# Edits to a minibinder for an Actinomycetospora anti-sigma regulatory factor

The target was an anti-sigma regulatory factor (Ser/Thr protein kinase) from Actinomycetospora.

Target sequence: MTDAVEFARAVHPARADEAARMRHEARDWLAGLELDQDARERVLIAVSEAVENAVEHAYPGDAEGTVELTLWCEADSVNVRVTDHGTWSEGSAPAAPGSHAARGRGFVLMQRSVDSVAIRHTRTGTTVALRQQRGIEAG

Starting binder: MSRFFRLRVRLTKDDEELLENAKQLVKFMKIMREEYRSSGGDPEMSREDFREIINQFSAQFYKLIRELKKNGFRDDEVDEILEEFRELMEEFRQ

Structure prediction before any mutation:
């Protein structure tokens, strides 16, 4: 009977100083969870890469937009969504594993850091989905 | 504009805290509803993720209400927040 709702949501302009703020918010949220230190750092690395990629690439030129971060726990996992509404620079958009874009900066690091990474492209934007098993107790 | 909010709601042994936590869940569900609707039909969060998060909030809400009733906590505010929750869940079905 120790389950809790753990949830956070952040929406920030897609700028470098806001990305740093989002990383601090994610770090603080993760610090409050019952996770081992290595899992916290792995999730934070993946979140940081997803946020930085969106800030740097989702809004090419002088385009303005937001990066949105949603974090929540399920019984056995930590879940993260990083969403943007940008068009992305040509050749920089995240892609399915096995493509050259999938081997770009950050994506490979995300995949090596957490249990799963999925990317969804829609007409309205891109979402990077991260999942990490909590590893607290086998259920 | 930048926005950040977070929520941590767990079962406690204090009935006043249980009630306040139930109110917090309803408040955040209202915030989530507002943000989801204001996205102009192309929500920032996928419908599946939104539903999963709301389901977790609602499951926790019922746990809090069950604990309040188990403890014999009888307060008009419990009935009021439960009714408010039910109306909100009906809105999510639309």
């Amino acid at each position: 009977m120790t389950d809790a709702v753990e949830f956070a949501r952040a929406v920030h302009p897609a700028r470098a100083d806001e990305a740093a703020r989002m990383r601090h918010e994610a770090r603080d949220w993760l610090a409050g969870l019952e996770l081992d230190q290595d899992a916290r750092e792995r999730v934070l690395i993946a979140v940081s890469e997803a946020v930085e990629n969106a800030v740097e690439h989702a809004y090419p030129g002088d385009a303005e937009g937001t990066v949105e971060l949603t974090l929540w726990c399920e019984a056995d996992s930590v879940n993260v969504r990083v969403t943007d509404h940008g068009t992305w620079s040509e050749g920089s958009a995240p892609a399915a594993p096995g493509s050259h874009a999938a081997r770009g900066r950050g994506f490979v690091l995300m995949q090596r850091s957490v249990d799963s990474v999925a990317i969804r492209h829609t007409r309205t934007g891109t979402t990077v989905a991260l999942r990490q098993q909590r590893g607290i107790e086998a259920g | 504009m930048s926005r950040f909010f977070r929520l941590r709601v767990r079962l406690t042994k204090d009935d006043e805290e249980l009630l306040e936590n139930a109110k917090q869940l309803v408040k955040f569900m209202k915030i989530m509803r507002e943000e989801y609707r204001s996205s102009g039909g192309d929500p920032e969060m996928s419908r599946e993720d939104f539903r999963e998060i709301i389901n977790q909030f609602s499951a926790q809400f019922y746990k809090l209400i069950r604990e309040l009733k188990k403890n014999g906590f009888r307060d008009d505010e419990v009935d009021e927040i439960l009714e408010e929750f039910r109306e909100l869940m009906e809105e999510f079905r639309q």

All structures and binding outcomes here were computed, not measured in experiments.

## R3G + R6T

The starting binder was the first reference, the design against which edits were judged. Its R3 made a backbone hydrogen bond with target V11, and its R6 rested on target A8 and W29. With both edits, the reference was predicted to be roughly matched as a binder, and it stayed in place. G3 and T6 kept those contacts, suggesting that neither required arginine, although binder S2 lost its hold on target H12 and E18.

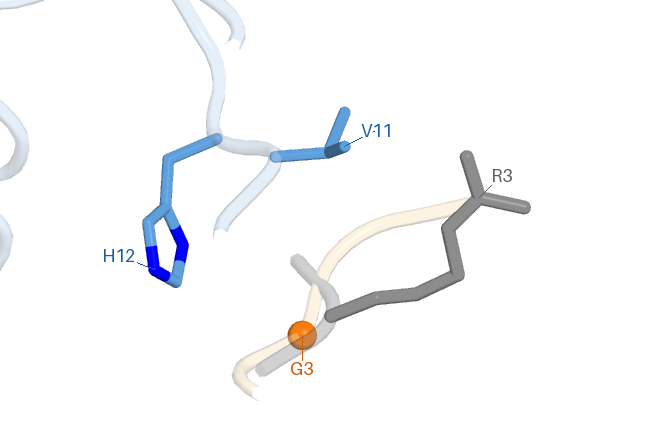
R3G near target V11 and H12, with the old side chain gray, the new one orange and target residues blue. Here and below, any dashes link polar atoms that lie close in one sampled model; the discussion ignores those that don't recur across predictions.

## F4N + Q56K + Q60I

Binder F4 lay against target A10 and E25. On the binder's second helix, Q56 and Q60 hydrogen-bonded to the backbone of target C73 and D3, respectively. The variant's predicted affinity came out far behind the reference's. No reliable binding arrangement emerged, and the lost ring could not be weighed separately from the lost amides.

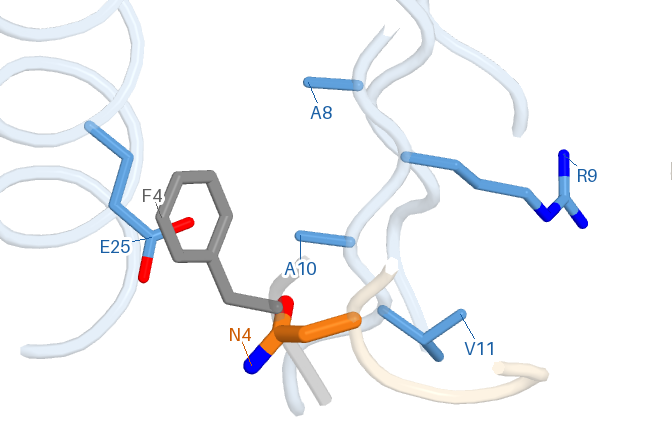
F4N beside target A10 and E25.

## V9R + E35Q + E44N

Binder V9 paired with the backbone of target V5, E35 formed a salt bridge with target R9, and E44 touched target H85 near the like-charged E68. The edits made predicted binding much weaker. The complex could not be modelled with confidence. Neutralizing the salt-bridge partner was one possible cause, and putting arginine in place of a strand-favoring valine was another.

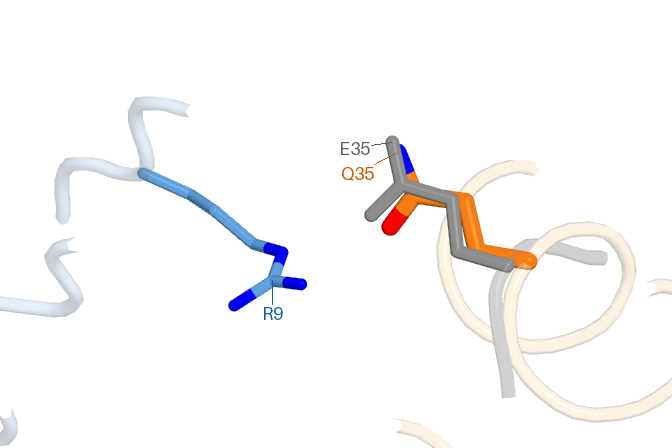
E35Q and target R9, with the variant superposed on the reference.

## D42L + F57D

Binder D42 touched target T124, while F57 covered target V5 and F7. Taken together, the edits appeared to strongly disfavor binding in the prediction. The binder found no dependable placement. A carboxylate would be costly to bury against that hydrophobic patch, though D42L may also have contributed.

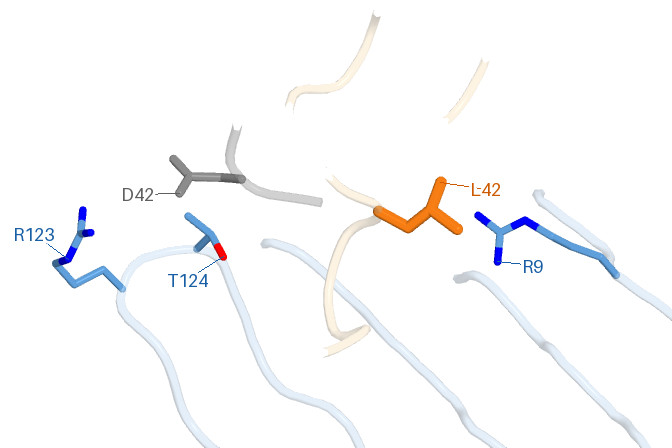
D42L near target R9, R123 and T124, with the variant superposed on the reference.

## S2L

Binder S2, just before the first strand, sat against target H12 and hydrogen-bonded to target E18. With leucine there, the reference was predicted to remain by far the better binder. This edit alone left the binding arrangement uncertain, suggesting that a bulky nonpolar group suited the polar site poorly.

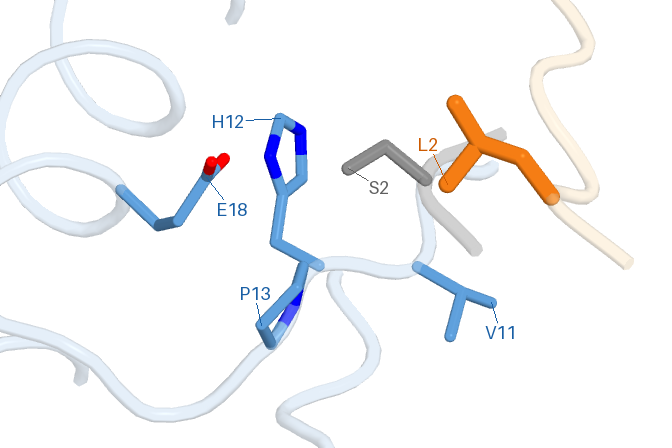
S2L beside target H12, P13 and E18.

## S46E

Binder S46, on the second helix, only grazed target R120. The variant's computed affinity came out ahead, and it became the reference. E46 had no persistent target contact, so no direct interaction explained the gain. The binder shifted, bringing its F4 against target W29 and L71 while giving up the hydrogen bonds from its S2 and R3.

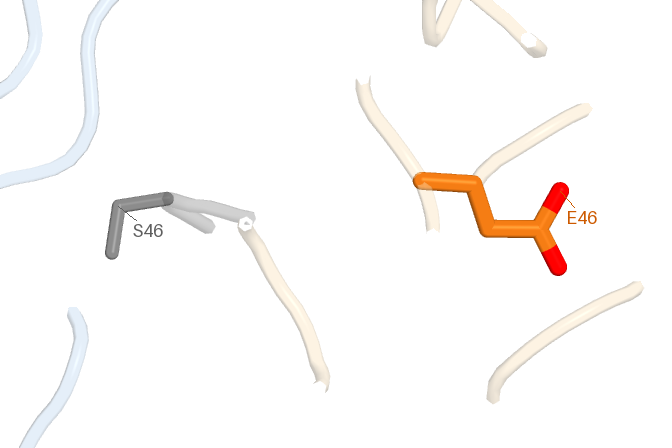
S46E, with the old binder superposed on the new pose and no target residue near enough to draw.

## R8M + V9W + Q56R

Binder R8 formed a salt bridge with target E6, and V9 paired with target V5. Binder Q56 now lay against target V5, F7, W72 and E74. The edits made predicted binding much weaker. No convincing complex formed, perhaps because the salt bridge was removed or the larger side chains crowded the interface.

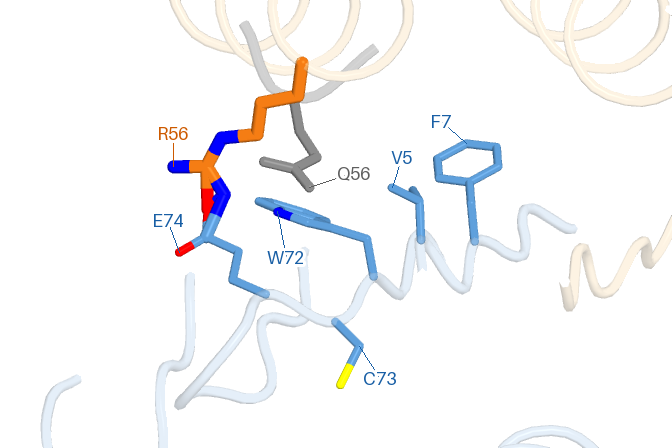
Q56R among target V5, F7, W72 and E74.

## D49Y + I53A

Binder D49 made a salt bridge with target R120 and a hydrogen bond to target T127, while I53 packed against target F7 and W72. As a pair, the edits appeared strongly unfavorable to modelled binding. The binder's position became uncertain. Alanine probably left the two aromatic rings poorly covered, but the tyrosine's own effect remained unknown.

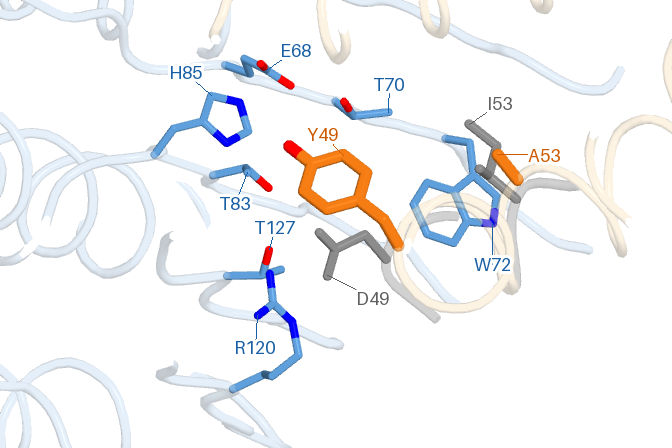
D49Y + I53A near target T70, W72, R120 and T127, with the variant superposed on the reference.

## D49F + Q56I

This variant also replaced binder D49, the partner of target R120 and T127, along with Q56, which touched target V5, F7, W72 and E74. The reference was predicted to be outperformed, and both edits were carried forward. F49 settled against target T70, W72 and R81, and I56 against target V5 and E74. Added nonpolar packing plausibly outweighed the lost polar bonds, although neither edit could be credited alone.

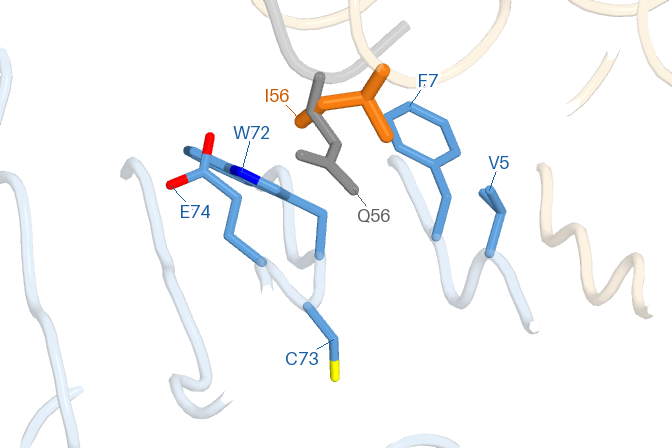
Q56I beside target V5, F7, W72 and E74.

## F5N

Binder F5, in the first strand, hydrogen-bonded through its backbone to target R9. The variant's predicted affinity fell behind the reference's. N5 kept that bond, so the contacts did not explain the loss. Asparagine favors strands less than phenylalanine does and may have loosened the binder's pairing edge.

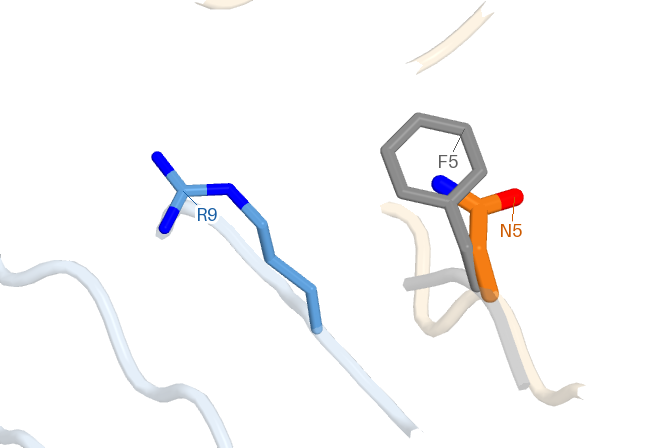
F5N beside target R9.

## R6T + M45E + L64F

Binder R6 rested on target A8 and W29, M45 lay against target R120, and L64 had no lasting target contact. The edits made predicted binding stronger, and this variant became the reference. E45 stayed against R120 and added a salt bridge to target R81 and a hydrogen bond to target T127. T6 and F64 only brushed the target. An acid suited to this arginine-rich patch was the likeliest explanation, though it was never tested alone.

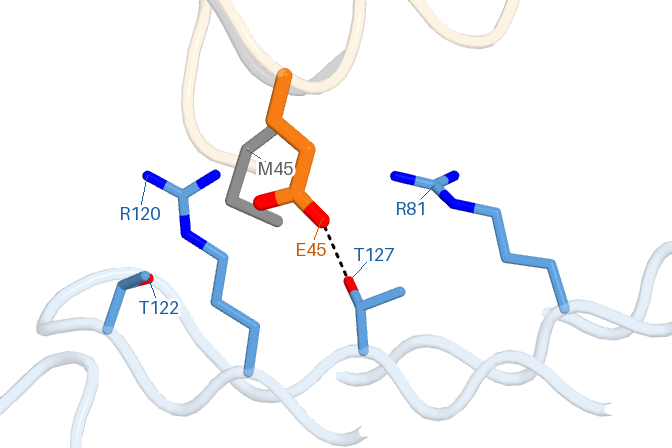
M45E among target R81, R120 and T127.

## R3F

Binder R3 packed against target V11 and paired with its backbone, while lying near the like-charged target R9. Taken on its own, R3F appeared to disfavor binding in the model. F3 kept both V11 contacts and removed the charge opposition, but neighboring binder S2 lost its bond to target E18. The ring may have disturbed this end of the strand, yet earlier variants had lost that bond without penalty, leaving the cause unclear.

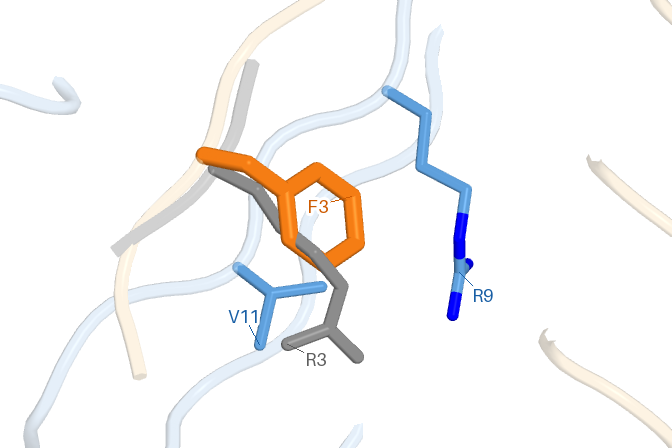
R3F near target R9 and V11.

## F5A + K63G

Binder F5 paired with the backbone of target R9, and K63 hydrogen-bonded to the backbone of target T2. The reference was predicted to be much the better binder. A5 preserved the pairing, whereas G63 lost steady contact. Weaker strand support, as suspected for F5N, may have combined with a helix loosened by glycine.

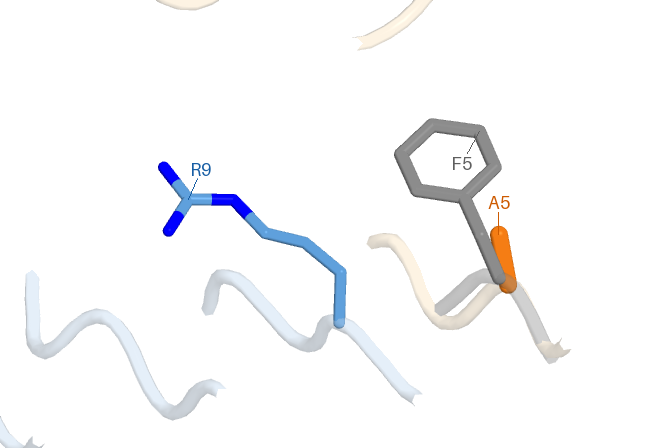
F5A beside target R9.

## S2H + R8T + F49Q

Binder S2 touched target H12 and E18, R8 hydrogen-bonded to the backbone of target W29, and F49 covered target T70, W72 and R81. The variant's computed affinity came out far behind. H2 kept only H12, T8 skimmed target V5 and E6, and Q49 made just a backbone-mediated hydrogen bond with R81. All three positions gave up interactions, so the blame may have been shared.

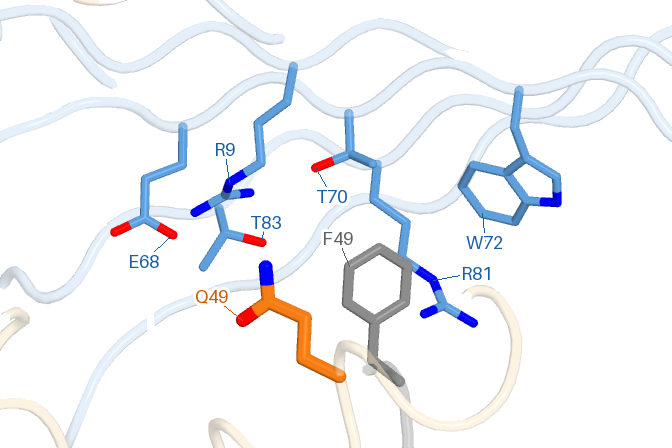
F49Q near target T70, W72 and R81.

## I56W

Binder I56 now only brushed target V5, W72 and E74. Tryptophan made predicted binding essentially no different, and the reference was retained. W56 packed against target V5, F7 and W72 and hydrogen-bonded to the backbone of target C73. Losses elsewhere, including a salt bridge between binder E46 and target R81, may have offset these gains.

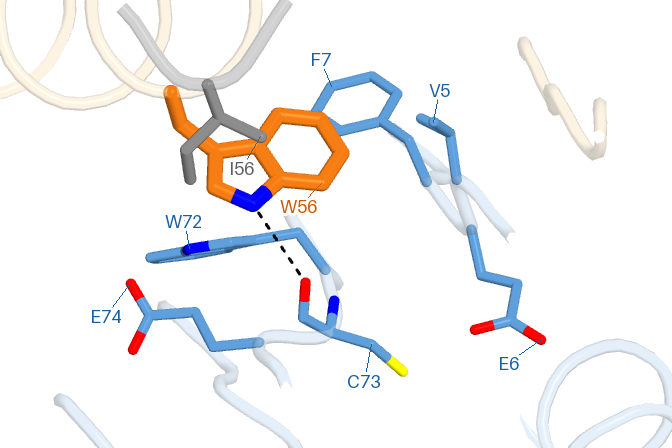
I56W among target V5, F7, W72 and C73.

## R10N

Binder R10, at the end of the first strand, leaned on target A4. On its own, R10N appeared binding-neutral in the prediction and was not carried forward. N10 kept the contact, which apparently needed neither length nor positive charge.

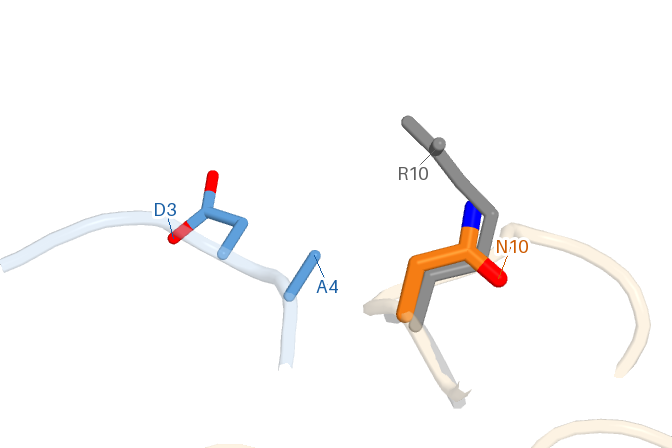
R10N beside target D3 and A4.

## S2P + G41K + Q60H

Binder S2 contacted target H12 and E18, and the backbone of G41 hydrogen-bonded to target H85. Binder Q60 lay along target D3, A4 and V5, bonding to the D3 backbone. The reference was predicted to remain the better binder. P2 touched target H12 and P13 but missed E18, K41 lost steady contact, and H60 bonded to the A4 backbone instead. The lost polar contacts were a plausible cost, but no single edit could be blamed.

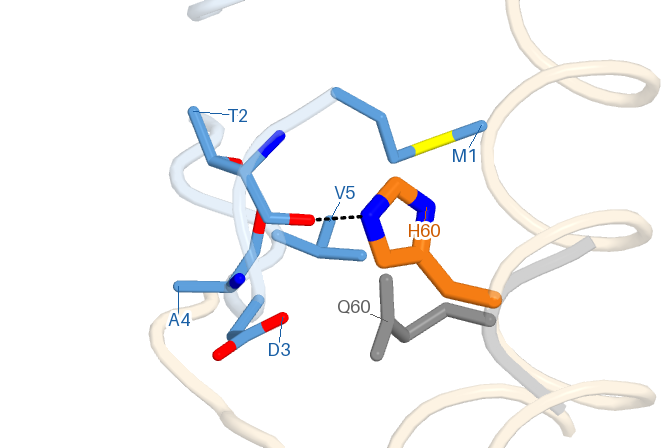
Q60H near target D3, A4 and V5.

## F5P + F50V + I56K

Binder F5 paired with target R9, F50 packed against that same arginine, and I56 lightly touched target V5, W72 and E74. The variant's predicted affinity trailed far behind. P5 retained a backbone bond, V50 lost steady contact, and K56 gained a salt bridge to E74. Proline has no backbone NH and fits strands poorly, which, together with the lost F50 packing, probably outweighed the new ion pair.

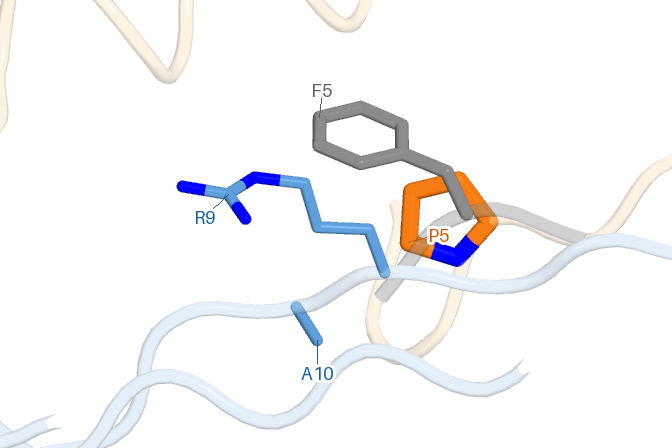
F5P beside target R9 and A10.

## F4Y + E35H

Binder F4 lay against target A10 and E25, and E35 formed a salt bridge with target R9. The edits made predicted binding much weaker. Y4 kept the same partners, while H35 offered R9 only a hydrogen bond. Losing the charge pair was a likely cause, although a penalty from the tyrosine hydroxyl could not be excluded.

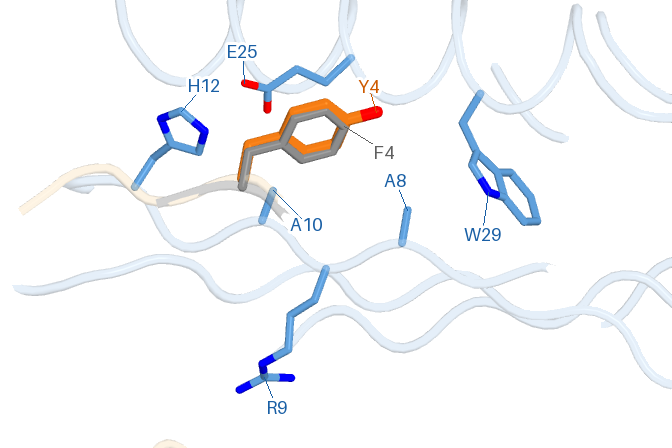
F4Y near target A10, H12, E25 and W29.

## What the target wants from a binder

The best design combined R6T + M45E + S46E + D49F + Q56I + L64F. It was predicted to bind far better than the starting binder, with a confidently modelled interface.

Final binder: MSRFFTLRVRLTKDDEELLENAKQLVKFMKIMREEYRSSGGDPEEEREFFREIINIFSAQFYKFIRELKKNGFRDDEVDEILEEFRELMEEFRQ

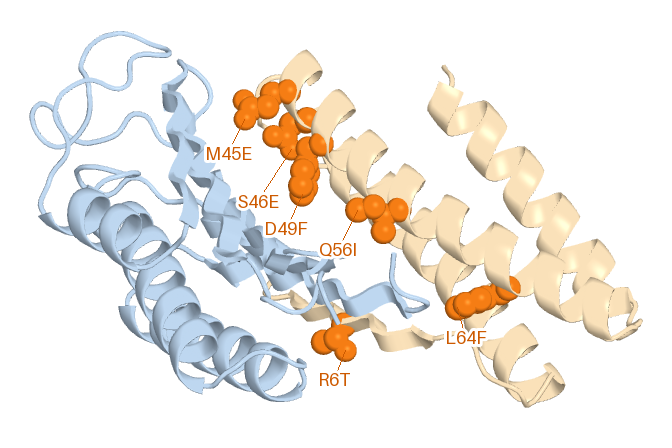
The whole final complex, with the target pale blue, the binder pale orange and side chains that differ from the start as orange spheres.

The predictions favored a binder strand paired along the target's edge, with binder R3, F5, L7, V9 and L11 bonding to the backbone of target V11, R9, F7, V5 and D3. They favored a small polar residue at binder position 2 and phenylalanine at position 5. Leucine at 2, phenylalanine at 3 and asparagine at 5 each weakened predicted binding alone, whereas positions 6 and 10 accepted smaller side chains.

The remaining preferences rested mostly on combined edits and were less certain. The models favored hydrophobic cover for target V5, F7 and W72, notably from binder F49, I53 and F57, with isoleucine or tryptophan serving equally at position 56. They also favored keeping binder F4 against target A10 and E25, and Q60 and K63 bonded to the backbone near the target's N-terminus. Acids suited the target's arginines: binder E35 met R9, and binder E45 and E46 met R81.

The predictions argued for avoiding strand-breaking residues, small or charged replacements in the hydrophobic patch, and loss of the acid facing target R9. Extra contacts alone did not ensure stronger predicted binding.